A phenylalanine on a helix, with a leucine and a valine nearby and charged residues around them, marks the binding site on the Kae1-associated serine/threonine protein kinase from Nitrososphaeria. The binder is a nanobody. Every structure described here, and every gain, loss or lack of change, is a computed estimate rather than a measurement.

Target sequence: MYSLNWQRDIEIIKLNGIKVIVKKDKATKEINEYLLIFLYSLISLFLLHPSSPLKLGKFIMINEGEENRKKLNKMGIPTPQLYKINKNTIVEEYIEGGNLYKYLKNSEDLEIVFKVGVITGRLHNAGFCFIDNKAQNYLIKRSDIIRTDLGLIQKRNSTYTKSLDIGLFLSSLIDLDRRKYSKIERTFLEGYKLESKDKLPYLSIIIRNISSIGLTSNHYNLFMNLLNKMDCD

Starting nanobody: EVQLVESGGGLVQPGGSLTLSCAASGFTDSNYYMAWYRQAPGKKRELVAFINPDGDTFYMDSVKGRFTISRDNAKNSVYLQMNSLRAEDTAVYYCAADKNVALRPSWGQGTLVTVSS

This is the structural model for those sequences.
């Protein structure tokens, strides 16, 4: 089950008997990008780690393109098969297993969490960050993970951007059962440390805590519903 | 085509030791991950130990301190040294290898380890 996407409308269709995902840009895409850049920059200043604005716009569809998917696959970061892409539309493989948040809500599969940690560390070592690295951006395919929503990837690996990747992932799972969450956090961080050359950034814990207050699943869903309502009228 | 052949399983008493071996063929270089999984009767297959191309390791809590994973890149082989074996370690042990850590790896046929008094 796919979650709501603040940038795109998502539709499941059949082509030649095969389910595919069609992602089309929302009418509010530009406004949502400005809000994201503003929030990203504001948080960076608040944390005394100022950062250049995110490179969005045309870079979003470049990041979703075939070349970037091949590059990620070579790093061991699996992505959905891309069928078609143009300026405002993506057609890609449908993944039936749903997202990682929902999967972990109903199971205690620590191996998958370990693998997300390894993937995150490998991306950071290569000089990149996901920026939007929440559990909902990982889909389950036959008990393995697939990383989706590639548009926000940036070629930067500062303390701030690495901390966003770690902190937002942990924050997206923090409303799970406390004992389960503690195991998930430990296992993710062990996977990350296995691949990362650097110490865990201290800022990642601060970002997790800030995101939990302002971007809990309830507050996040309310905010996204407001954005979607502005689109769909 | 990647092929994996496990060996070294058998019957062992509680507290005993056993070394599992896995020979991999079909890889063009040593830049791949290797792991041991196990499947006890009536349970799903679970990760036991993991080793990256550089030799860094990860262990599930149930085996940490008792099991040691290692690799020999010249022989394209991975080993699992199992010490202080317990009845709950009884399972079919599978070797796994792949260059994509999140994709489904290639699997061997498995080797049975039985821990019984």
């Amino acid at each position: 089950m796919y979650s709501l996407n603040w940038q795109r409308d998502i539709e499941i269709i059949k082509l030649n008997g095969i389910k595919v995902i069609v992602k089309k840009d929302k009418a509010t895409k530009e406004i949502n990008e400005y809000l994201l850049i503003f929030l990203y920059s504001l948080i960076s200043l608040f944390l005394l780690h100022p950062s250049s604005p995110l490179k969005l716009g045309k870079f979003i569809m470049i990041n979703e393109g075939e070349e970037n998917r091949k590059k990620l696959n070579k790093m061991g970061i699996p992505t959905p098969q891309l069928y078609k892409i143009n300026k405002n539309t993506i057609v890609e493989e449908y993944i039936e297993g749903g997202n990682l948040y929902k999967y972990l809500k109903n199971s205690e599969d620590l191996e998958i969490v370990f693998k997300v940690g390894v993937i995150t560390g490998r991306l950071h070592n290569a000089g990149f960050c996901f920026i939007d690295n929440k559990a909902q951006n990982y889909l389950i395919k036959r008990s393995d993970i697939i990383r989706t929503d590639l548009g926000l990837i940036q070629k930067r690996n500062s303390t701030y951007t690495k901390s966003l990747d770690i902190g937002l992932f942990l924050s997206s799972l923090i409303d799970l059962d406390r004992r389960k969450y503690s195991k998930i956090e430990r296992t993710f961080l062990e996977g990350y440390k296995l691949e990362s050359k650097d110490k865990l950034p201290y800022l990642s814990i601060i970002i997790r805590n800030i995101s939990s207050i302002g971007l809990t699943s309830n507050h996040y869903n309310l905010f996204m519903n407001l954005l979607n309502k502005m689109d769909c009228d | 085509e990647v092929q994996l052949v496990e060996s070294g399983g058998g019957l062992v008493q509680p507290g005993g030791s056993l070394t599992l071996s896995c020979a991999a063929s079909g890889f063009t270089d040593s830049n791949y991950y290797m792991a041991w999984y196990r499947q006890a009767p009536g349970k799903k297959r679970e990760l036991v130990a993991f080793i990256n191309p550089d030799g860094d390791t990860f262990y599930m809590d149930s085996v940490k301190g008792r099991f040691t994973i290692s690799r020999d890149n010249a022989k394209n082989s991975v080993y699992l040294q199992m010490n202080s074996l317990r009845a709950e370690d009884t399972a079919v042990y599978y070797c796994a290898a792949d260059k994509n850590v999140a994709l489904r790896p290639s699997w061997g046929q498995g080797t049975l380890v039985t821990v019984s008094s």

Numbering runs sequentially along each chain and follows no antibody scheme. The phenylalanine is target F114, which the binder's CDR2 covers along with target L194. CDR1 reaches target R122, CDR3 lies against target P78, V118 and I145, and the framework meets target E111, R186 and E190. Each trial is compared with the incumbent, the best design so far.

Trial 1 makes the swap D56N in CDR2, where the aspartate rests against target L194. The swap is predicted to be helpful, and the variant becomes the incumbent. N56 keeps that contact and adds a hydrogen bond to the L194 backbone. The likely reason is that an amide, though about the size of a carboxylate, can donate a hydrogen bond to a backbone carbonyl.

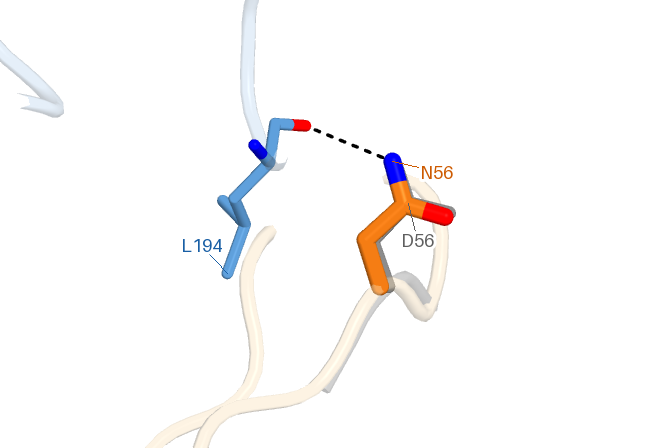
D56N beside target L194, with the old side chain in gray, the new one in orange and the target's residues in blue. Only one of the repeated predictions is pictured each time, with dashes for its possible hydrogen bonds; some don't hold up in repeat predictions, and the text doesn't count them.

Trial 2 combines Y33D in CDR1 with N52I in CDR2. Y33 lies against target V118 and R122 and hydrogen-bonds to the arginine, while N52 touches target L194 and hydrogen-bonds to E195. Together the swaps are predicted to be very harmful. The variant has no reliable placement on the target, so its contacts cannot be read, and the blame cannot be divided.

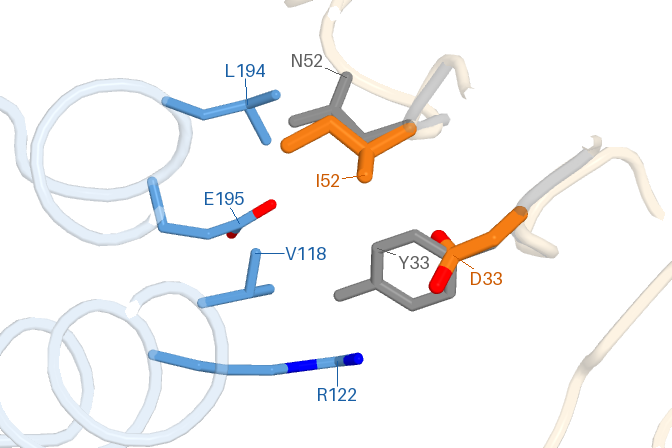
Y33D and N52I laid onto the earlier design's pose, with target V118, R122, L194 and E195.

Trial 3 changes two CDR2 aromatics with F50I and F58M. Both rings touch target F114; F50 also meets L194, and F58 meets T187 and E190. The prediction is that the pair is harmful. I50 keeps the same partners, but M58 loses T187. Elsewhere, binder L47 leaves target E111 and binder Y33 picks up target L194. Flat rings may cover F114 better than aliphatic chains do, though neither swap is tested alone.

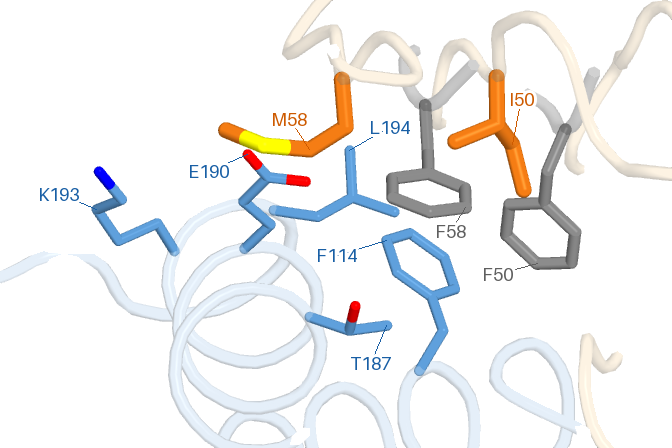
F50I and F58M among target F114, T187, E190, K193 and L194.

Trial 4 tries N56Y, replacing the asparagine that touches target L194 and bonds to its backbone. This is predicted to be harmful, so N56 stays. The tyrosine only grazes L194, and the hydrogen bond is gone. Since asparagine outranks both aspartate and tyrosine, the position seems to suit a short side chain that can donate a hydrogen bond.

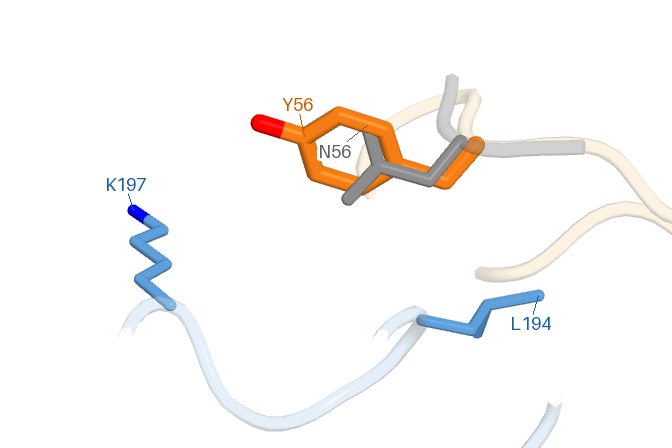
N56Y with target L194 and K197.

In trial 5 the swap is Y33R, at the tyrosine that leans on target V118 and bonds to R122. It is predicted to be severely harmful. No dependable binding pose emerges. Plausibly the ring's packing is missed, and a positive charge sits poorly beside R122.

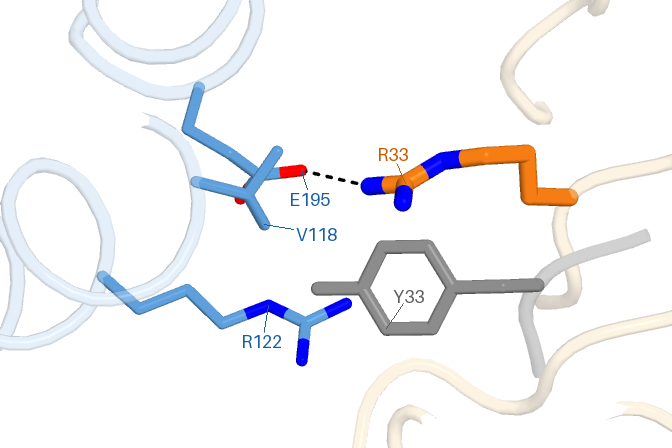
Y33R with target V118, R122 and E195.

Trial 6 moves to CDR3 with A102V. In the incumbent, the alanine's backbone hydrogen-bonds to target K115. The swap is predicted to be harmless, ranking about level, and is not carried forward. V102 nestles against target P78, I119 and I145. There appears to be room for a slightly larger side chain, but filling it brings no clear benefit.

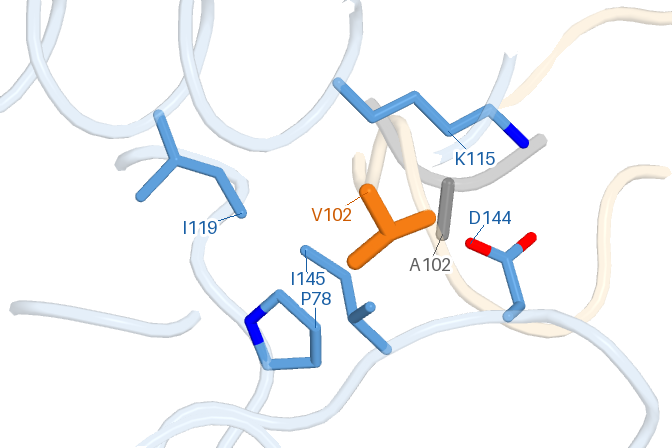
A102V among target P78, K115, I119, D144 and I145.

Trial 7 pairs N52W with V101M. N52 contacts target L194 and E195, and V101 sits on target V118 and I119. The combination is predicted to be very harmful. The binder cannot be placed with confidence. Both swaps add bulk, so crowding is a reasonable guess, but it could arise at either position.

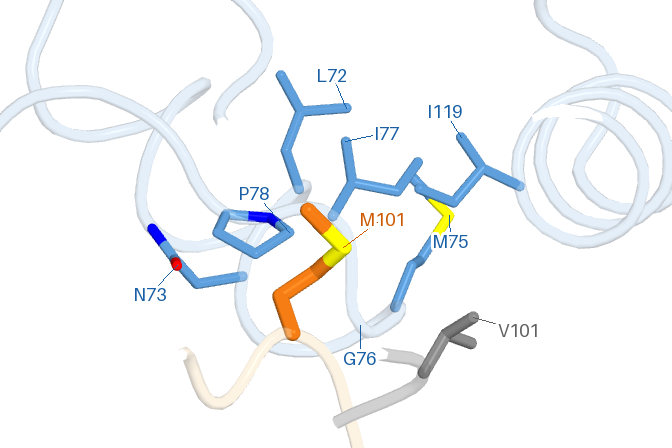
V101M laid onto the earlier design's pose, near target residues including G76, I77, P78 and I119.

Trial 8 tests Y33E, putting an acid in place of the ring that contacts target V118 and R122. The predicted effect is strongly harmful, and again no trustworthy pose results. Glutamate might in principle pair with R122, yet either charge fares badly here. That suggests the loss of the tyrosine matters more than the sign of the charge replacing it.

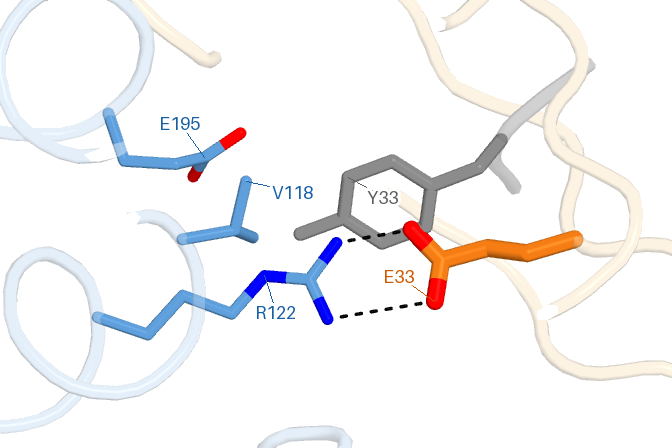
Y33E with target V118, R122 and E195.

Trial 9 brings together D54G in CDR2 and D98N in CDR3. Neither aspartate has a lasting contact with the target. The pair is predicted to be very helpful, and both swaps join D56N in the incumbent. The new residues make no consistent contact either, but their surroundings change. Binder A102 gains a backbone-to-backbone hydrogen bond with target I145, and binder L103 settles on target P78 and D144. Binder Y33 stops packing against target R122 while keeping its hydrogen bond. Removing negative charge or altering loop shape may help CDR3 seat itself, but the contacts do not reveal which swap is responsible.

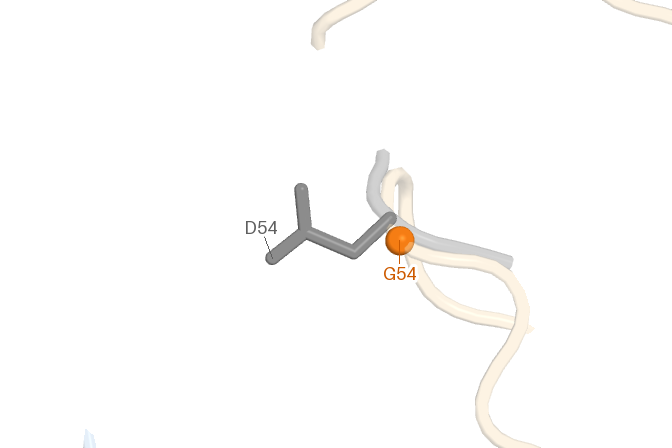
D54G, with no target residue close enough to be drawn.

Trial 10 applies N52H and F58N. In the incumbent, N52 touches target L194 and hydrogen-bonds to its backbone and to E195, while F58 lies on target F114 and E190. These swaps are predicted to be harmful. H52 keeps the bond to E195 but loses the one to L194, and N58 retains only F114. Binder D61 also ends up near the like-charged target E190. Either the missing bond or the reduced packing could account for the decline.

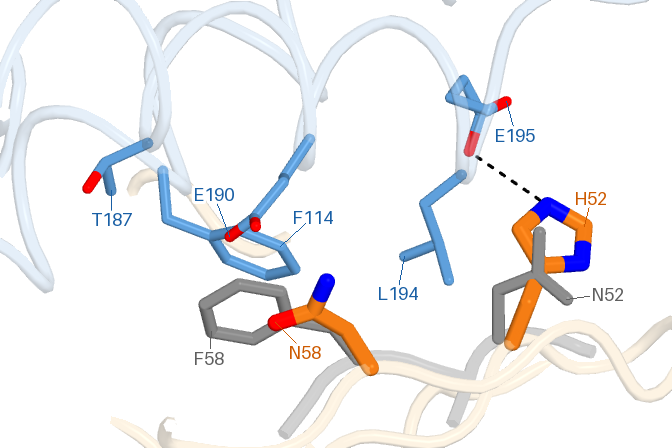
N52H and F58N with target F114, T187, E190, L194 and E195.

Trial 11 is A102P, at the alanine that now touches target P78 and pairs its backbone with that of target I145. Proline is predicted to be highly harmful. It holds no stable contact, and the losses spread: binder Y33 leaves target V118, binder N52 loses its bond to target E195, and binder N56 no longer packs against target L194. Valine was tolerated on an earlier incumbent, so the likelier problem is the backbone, which proline stiffens and leaves without an amide hydrogen.

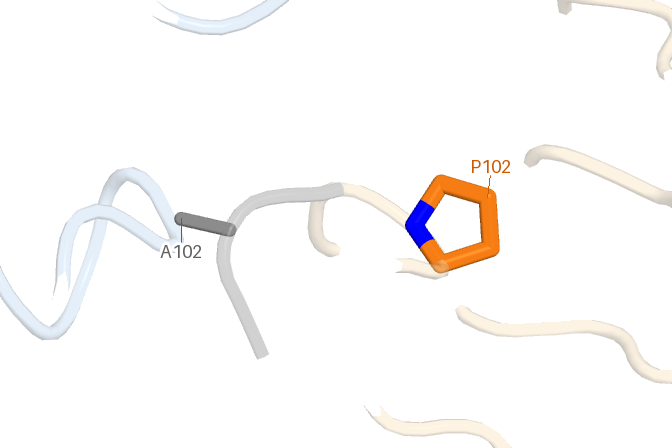
A102P, with the old binder laid onto the new pose and no target residue near enough to be drawn.

Trial 12 makes the CDR3 swap R104Y. The arginine forms a salt bridge and a backbone hydrogen bond with target D144, and lies close to the like-charged target R142. The change is predicted to be harmful. Y104 keeps the backbone bond and touches target S143, but cannot form the salt bridge. That ion pair is apparently worth more than relief from the nearby positive charge.

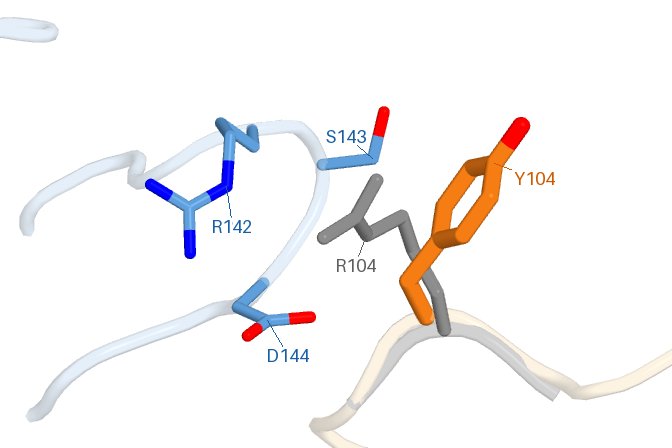
R104Y beside target R142, S143 and D144.

Trial 13 tests N52F alone, at the asparagine bonded to target E195 and the L194 backbone. Phenylalanine is predicted to be harmful here. Its ring reaches target F114, V118 and L194, but the hydrogen bonds vanish, and binder Y33 loses its hold on target V118 and E195. The added hydrophobic contact seems a poor trade for polar bonds and an undisturbed neighbor.

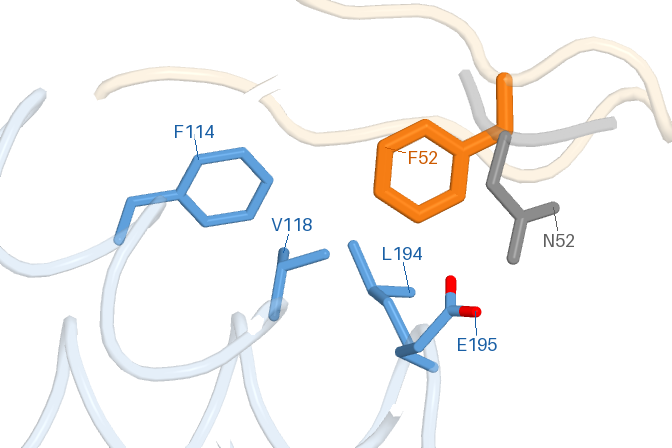
N52F among target F114, V118, L194 and E195.

Trial 14 joins F58Y to V101W. F58 rests on target F114 and E190, and V101 on target K115, V118 and I119. This pairing is predicted to be very harmful. Y58 keeps the same partners, whereas W101 retains only K115. The contacts point toward tryptophan fitting poorly against the helix, although no variant separates the swaps.

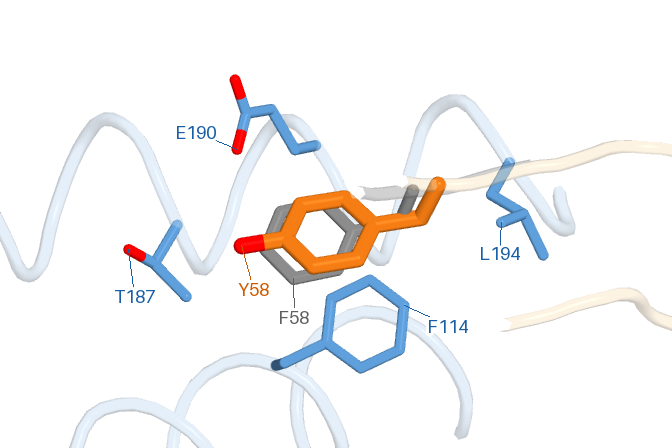
F58Y with target F114, T187, E190 and L194.

The best design overall is the incumbent from trial 9, carrying D54G, D56N and D98N. It is predicted to be far better than the start.

Final nanobody: EVQLVESGGGLVQPGGSLTLSCAASGFTDSNYYMAWYRQAPGKKRELVAFINPGGNTFYMDSVKGRFTISRDNAKNSVYLQMNSLRAEDTAVYYCAANKNVALRPSWGQGTLVTVSS

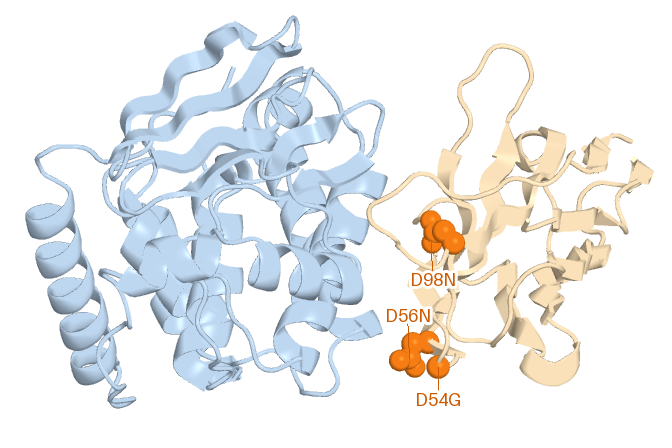
The whole final complex, with the target in pale blue, the binder in pale orange and the side chains that differ from the start as orange spheres.

Along the target's helices, the predictions favor a binder with tyrosine at 33, against target V118, R122 and E195, and small amides at 52 and 56 that bond to the backbone of target L194. They also favor phenylalanines at 50 and 58 over target F114 and a compact valine at 101, though that evidence comes from paired swaps. At 102 they favor a small residue whose backbone can pair with target I145, followed by L103 against target P78 and an arginine at 104 for target D144. Glycine at 54 and asparagine at 98, taken together, are preferred to aspartates. The framework salt bridges, binder D61 to target R186 and binder K64 to target E190, persist but are untested. The predictions argue against charge at 33, large side chains at 52, 56 and probably 101, proline at 102, and giving up the salt bridge at 104.